# A nanobody against a ribonuclease P protein component

The target is the ribonuclease P protein component from Candidatus Aquiluna sp. UB-MaderosW2red.

Target sequence: MLSRGFRLTGGDEIREVVKLGLRTSNQHLTLHYMISEQPKFAIVVSRAVGGAVQRNLLKRRARSAIFEIMSVQPVGLNAVLRLRPGSAKASYAEFLTSISALIKKATQ

Starting nanobody, numbered sequentially along the chain: QVQLVESGGGLVQPGGRLRLSCAASGFTFSSYNMQWYRQSPGTERELVAAILYSGKRTDYGDSVKGRFTISRDNAKTTVYLEMNSLKPEDTATYYCSAVKGSTRYWGRGTQVTVSS

Predicted structure:
């Protein structure tokens, strides 16, 4: 579970990861990241995805996916997941695979 | 008074090697993650390498992976960048950075020029 202690919540911290970090992408999202001692993640959903209700649902799905991935093998990253419109069409299983692949690449 | 002082830059031929050092003072070095960035004129500053305060984990930009190695010596309060197989594309000003949470310090940079 991504509690508030594991969320990247500061606007300055999010901006710093996006501007100064590494990045990797696939059809569903762009991952901006830096190695860190503790896992801290932020979710940004493009307005092109849809209205506020739809965007909030995608945020919740992304947090659930990250929680599941971190439950198996926690990894220290300060990261921002920027969800692309294509992620709205993905099943949860596809979305989970997609996030997991980028996190694996970021930790190699 | 915080200082990060880079050294070891210079002119080198393609295929050559350089070792950059960044001497730190004025803060608790052993609690800060250390990073190297580089910037060429007309480009954005890019992350080259990072090392956690424990020294146990490192990361590299794709363009330098396998050629550059970051290391740190907490006793000497110094971070290093070993650069091998240098290419003209590696020409840039290299900056040392120290980061802990939202606190970040920058050095003034050292020039690396790779040219025949």
């Amino acid at each position: 579970m991504l509690s508030r202690g594991f969320r990247l919540t500061g606007g300055d911290e999010i901006r710093e990861v996006v501007k100064l970090g590494l990045r990797t992408s696939n059809q569903h999202l762009t991952l901006h990241y830096m190695i860190s001692e503790q896992p801290k993640f932020a979710i940004v959903v493009s307005r092109a995805v849809g209205g506020a209700v739809q965007r909030n649902l995608l945020k919740r799905r992304a947090r659930s996916a990250i929680f599941e991935i971190m439950s198996v093998q926690p990894v220290g990253l300060n990261a921002v997941l920027r969800l692309r419109p294509g992620s709205a069409k993905a099943s949860y299983a596809e979305f989970l695979t997609s996030i997991s692949a980028l996190i694996k690449k970021a930790t190699q | 008074q915080v200082q990060l002082v880079e050294s070891g830059g210079g002119l080198v031929q393609p295929g050559g090697r350089l070792r950059l050092s960044c001497a730190a003072s004025g803060f608790t070095f052993s609690s800060y993650n250390m990073q190297w960035y580089r910037q060429s004129p007309g480009t954005e500053r890019e992350l080259v390498a990072a090392i956690l305060y424990s020294g146990k984990r490192t990361d590299y930009g794709d363009s330098v992976k396998g050629r550059f190695t970051i290391s740190r010596d907490n006793a000497k309060t110094t971070v290093y960048l070993e650069m091998n197989s240098l290419k003209p594309e590696d020409t840039a000003t290299y900056y040392c950075s120290a980061v802990k949470g939202s606190t970040r310090y920058w050095g003034r940079g050292t020039q690396v020029t790779v040219s025949s």

Every structure and every verdict on binding here comes from computation rather than experiment.

## CDR2 and CDR3 contacts

The first candidate carries L52F, in the binder's CDR2, where the leucine lies against the target's I35 and S36. The mutation seems to hurt predicted binding badly, and the starting sequence remains the working design. No reliable pose emerges, so we can only infer that a rigid ring fits here less well than a branched aliphatic chain.

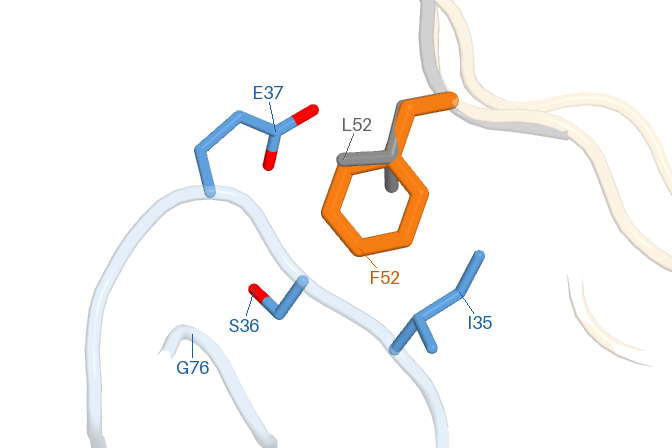
L52F, laid onto the earlier pose, near target I35, S36, E37 and G76, with the old side chain gray, the new one orange and target residues blue. Throughout, dashed lines are the polar contacts of just the one model drawn; the text follows the consensus of the predictions, so the two can differ.

R104I, in CDR3, replaces an arginine that forms a salt bridge with the target's E16. With this change, predicted affinity falls steeply. The binder cannot be placed with confidence, plausibly because isoleucine has neither the charge nor the reach to pair with that glutamate.

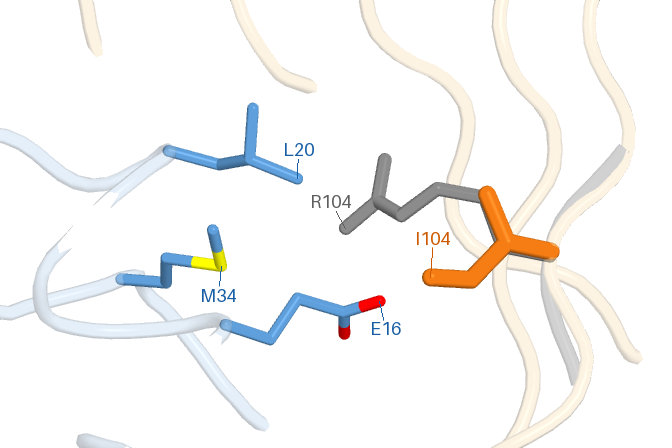
R104I, laid onto the earlier pose, with target E16, L20 and M34.

Back in CDR2, R57L replaces an arginine that rests on the target's I35 and hydrogen-bonds to the backbone of S36 and G76. Predicted affinity is severely compromised, and the docking becomes uncertain. Leucine could supply a greasy contact but has no side-chain hydrogen-bond donors, which suggests that the arginine's polar tip matters.

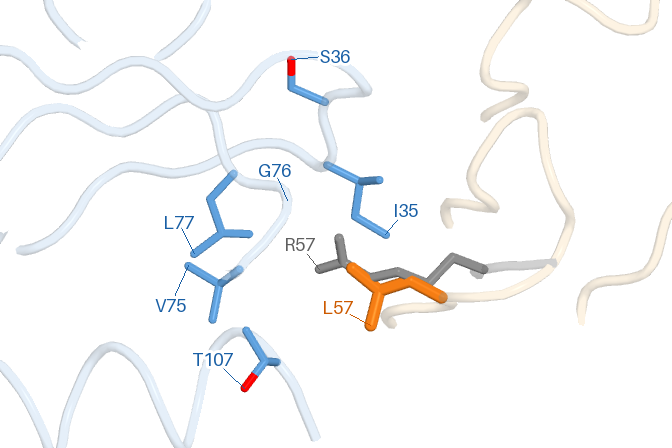
R57L with target I35, S36, V75, G76, L77 and T107.

D59H changes a CDR2 aspartate that also sits against the target's I35. The takeaway is that modelled binding deteriorates sharply. There is no trustworthy pose to inspect, but the larger ring may crowd the site, or the lost negative charge may matter.

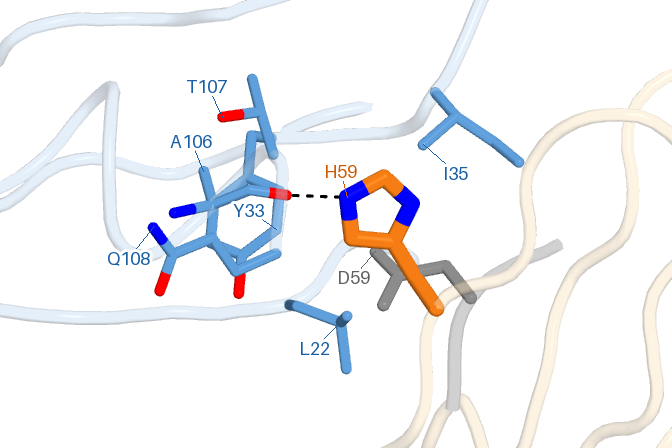
D59H with target L22, Y33, I35, A106, T107 and Q108.

## Binder position 52 and the arginines

L52T puts a smaller, partly polar residue in place of the leucine touching the target's I35 and S36. Bearing this mutation, the binder is predicted to bind less strongly, though the loss is milder than with phenylalanine. Its pose is again unresolved. Threonine probably covers less of the target's isoleucine.

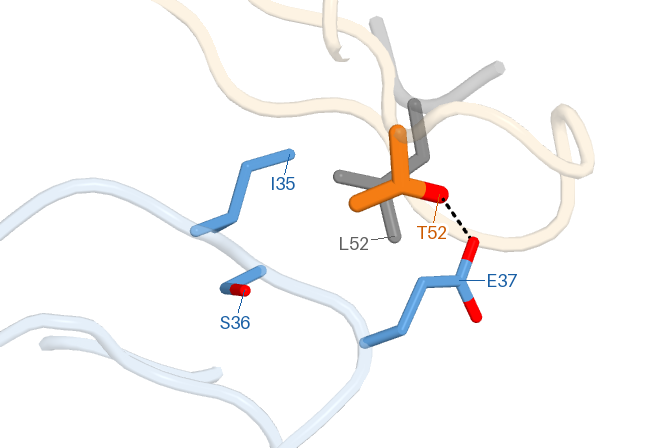
L52T with target I35, S36 and E37.

L52A trims the same leucine, still in contact with the target's I35 and S36, to a methyl group. With alanine installed, the binder is expected to be far inferior. It finds no dependable position, and the likely cause is the loss of most of the hydrophobic surface offered to I35.

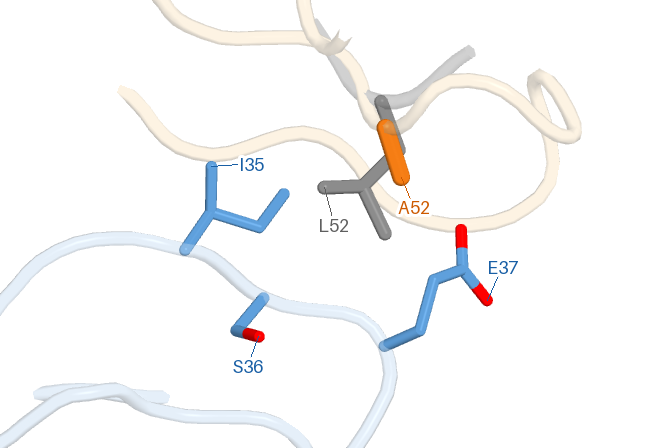
L52A with target I35, S36 and E37.

R104G removes the side chain that pairs with the target's E16. This appears very harmful to computed binding, and the complex is left ill-defined. Glycine may loosen CDR3, but what it shares with isoleucine is the inability to form a salt bridge, the simpler explanation for both results.

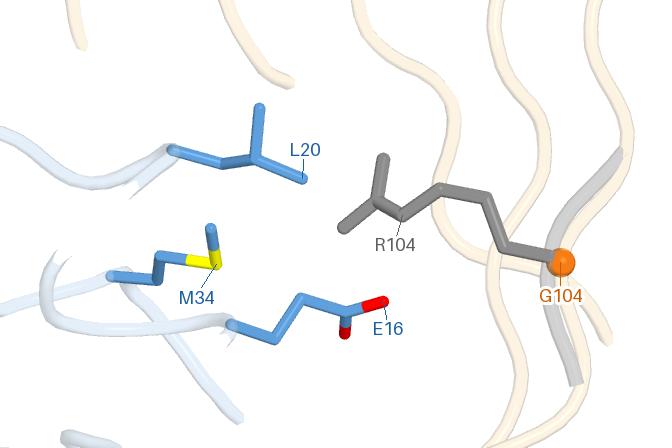
R104G, laid onto the earlier pose, with target E16, L20 and M34.

R57E reverses the charge of the residue that lies on the target's I35 and bonds to the backbone of S36 and G76. Predicted affinity drops a long way, with no convincing pose. Arginine presumably donates its hydrogen bonds to backbone carbonyls, and a carboxylate would tend to repel those oxygens.

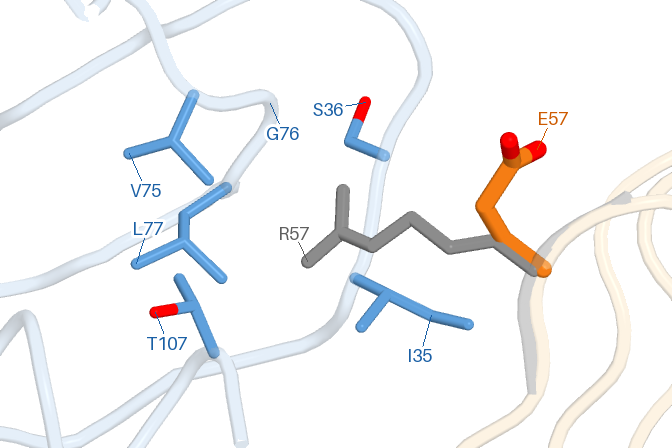
R57E, laid onto the earlier pose, with target I35, S36, V75, G76, L77 and T107.

L52S offers a small hydroxyl side chain where leucine meets the target's I35 and S36. Modelled affinity is heavily compromised, and the binder's placement is doubtful. Taken together, the mutations here suggest a need for leucine's size and shape: alanine and serine are too small, phenylalanine too bulky, and branched threonine a partial substitute. The working design is still the starting sequence.

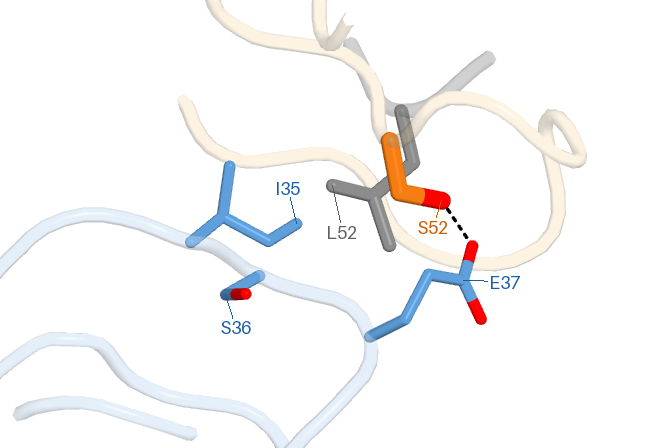
L52S with target I35, S36 and E37.

## CDR2 along the target's I35 to E37

Y53S shortens a CDR2 tyrosine that leans on the target's E37, a loop residue. Here predicted binding improves, and the candidate becomes the working design. The serine only grazes E37, so added contact does not explain the gain. Perhaps a large ring beside a charged residue is a poor bargain, and removing it lets the loop settle.

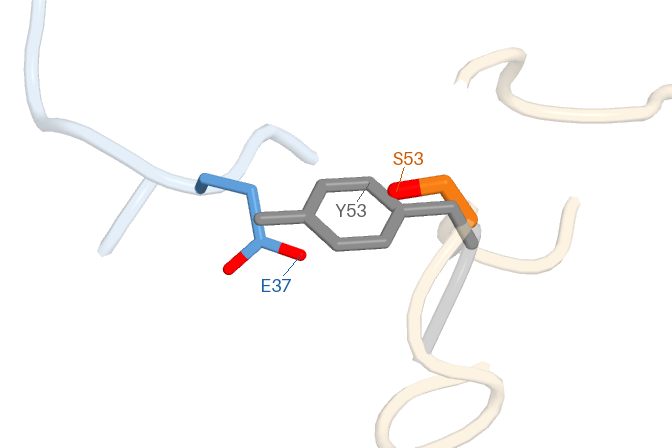
Y53S with target E37.

On this background, D59Y replaces the aspartate next to the target's I35. Bearing the tyrosine, the binder is expected to bind much less strongly, and no credible pose is found. Histidine and tyrosine both add a ring and remove the negative charge, so we cannot separate the effect of size from that of charge.

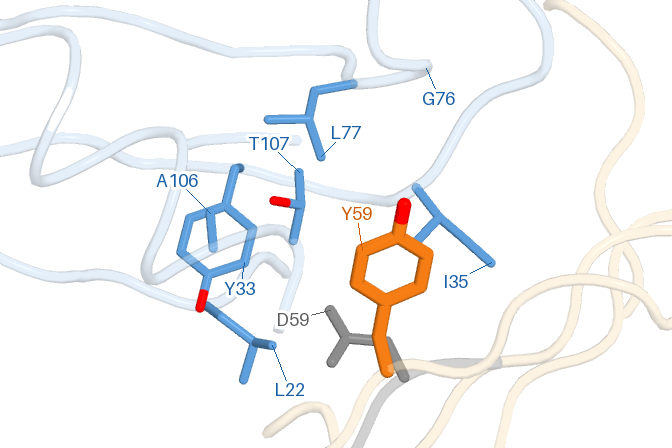
D59Y with target L22, Y33, I35, G76, L77, A106 and T107.

R57E is now tried alongside Y53S, where the arginine contacts the target's I35 and hydrogen-bonds to the backbone of G76. With glutamate installed, the model again gives a far inferior binder. This time there is a pose to read: E57 only brushes I35 and G76, and the hydrogen bond is gone. The binder's L52 picks up contact with the target's E37, which evidently does not compensate. This supports the idea that position 57 needs a long hydrogen-bond donor.

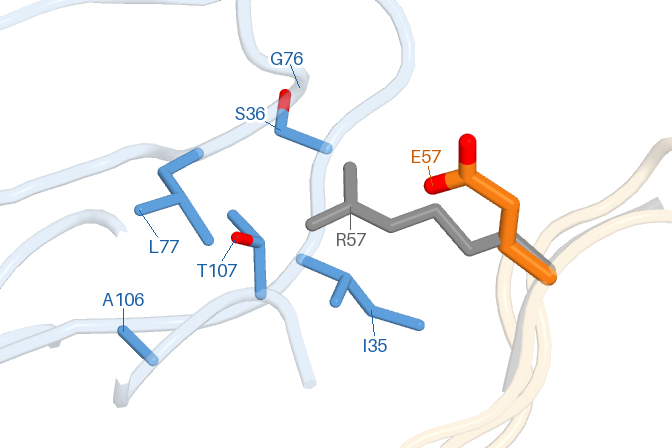
R57E with target I35, S36, G76, L77, A106 and T107.

K56S changes a CDR2 lysine that makes no consistent contact with the target. The mutation seems to help predicted binding, and it joins Y53S in the working design. The serine also stays clear of the target, so the contacts offer no explanation. An indirect effect on loop shape or overall charge is possible.

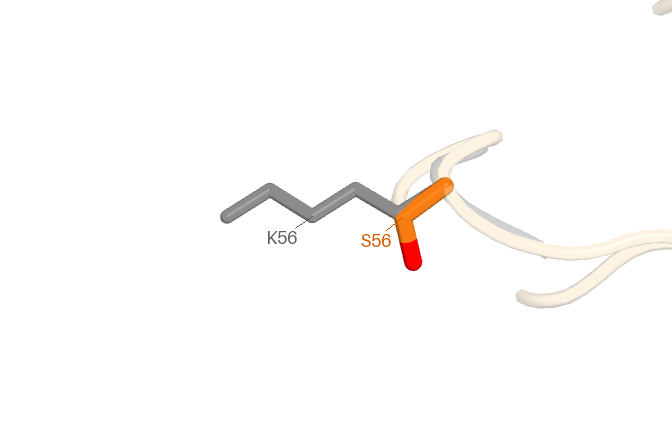
K56S, with no target residue close enough to be drawn.

## CDR3 and the target's helical face

R104F replaces an arginine that, in the working design, lies against the target's E16 and L20 while keeping its salt bridge to E16. Computed affinity falls, and the mutation is dropped. The phenylalanine keeps contact with E16 and L20 and reaches the target's M34, but the salt bridge is lost. Extra hydrophobic packing apparently cannot replace the charge pair, in keeping with the isoleucine and glycine results.

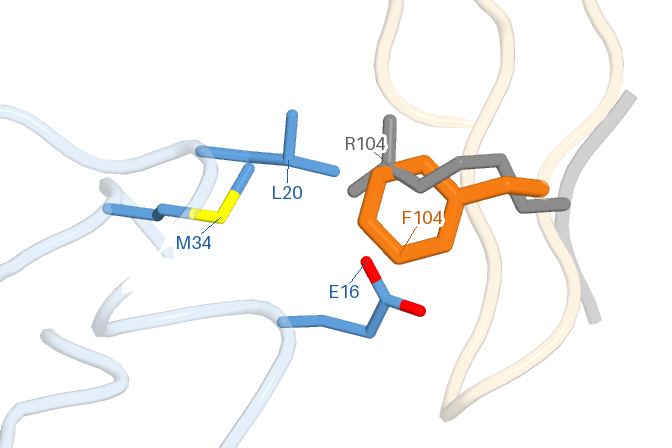
R104F with target E16, L20 and M34.

S102V alters a CDR3 serine that just skims the target's E13. Predicted affinity is essentially unaltered, so the working design keeps serine. Valine does settle more fully against E13, but a nonpolar group probably gains little from touching a glutamate.

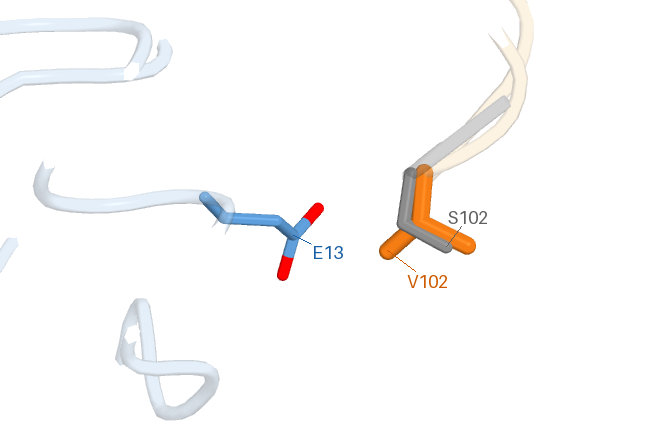
S102V with target E13.

V99K lengthens and charges a CDR3 valine that makes only glancing contact with the target's E16. The upshot is that modelled binding improves, and the mutation is kept. The lysine lies along E16 and forms a salt bridge with it. The binder's R104 gives up its packing against E16 but retains its own salt bridge. The gain likely comes from giving this glutamate another positive partner.

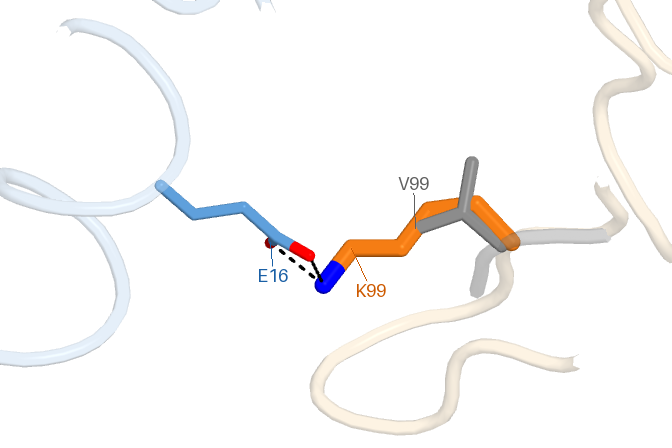
V99K with target E16.

## What this target wants

The best design overall carries Y53S, K56S and V99K. It is predicted to bind far better than the starting nanobody, and its interface is modelled with confidence.

Final sequence: QVQLVESGGGLVQPGGRLRLSCAASGFTFSSYNMQWYRQSPGTERELVAAILSSGSRTDYGDSVKGRFTISRDNAKTTVYLEMNSLKPEDTATYYCSAKKGSTRYWGRGTQVTVSS

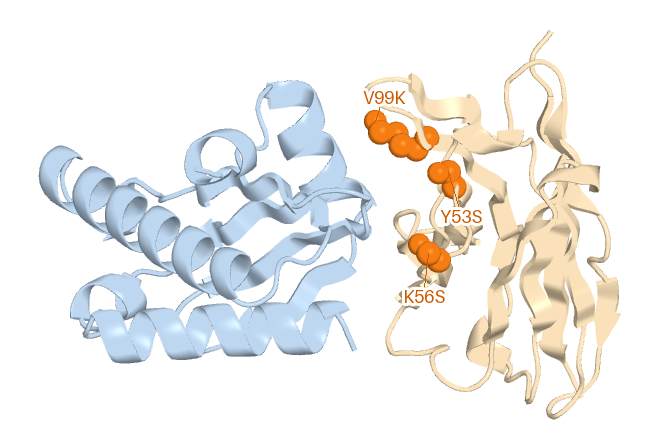
The final complex, with the target pale blue, the binder pale orange and the side chains that differ from the start as orange spheres.

The predictions favor a binder that covers the target's exposed hydrophobic residues and makes specific polar contacts beside them. The target's I35, on a strand, is surrounded by the binder's A50, L52, R57 and D59. Here the models prefer leucine at 52, aspartate over a ring at 59, and arginine at 57, whose tip reaches the backbone of the target's S36 and G76.

On the helical face, the target's E16 favors long, positive side chains, supplied by the binder's K99 and R104. The framework completes the interface: the binder's Y37 and W106 join R104 against the target's L20, Y37 also hydrogen-bonds to that residue's backbone, and the binder's L47 covers the target's L22. These framework residues were never varied, so their importance is inferred from the structure alone.

At the margins, the predictions favor serine over the original side chains at binder positions 53 and 56, and are indifferent between serine and valine at 102. They argue against shrinking or enlarging L52, putting a ring at 59, or trading either R57 or R104 for a side chain without positive charge, even one that adds hydrophobic contact.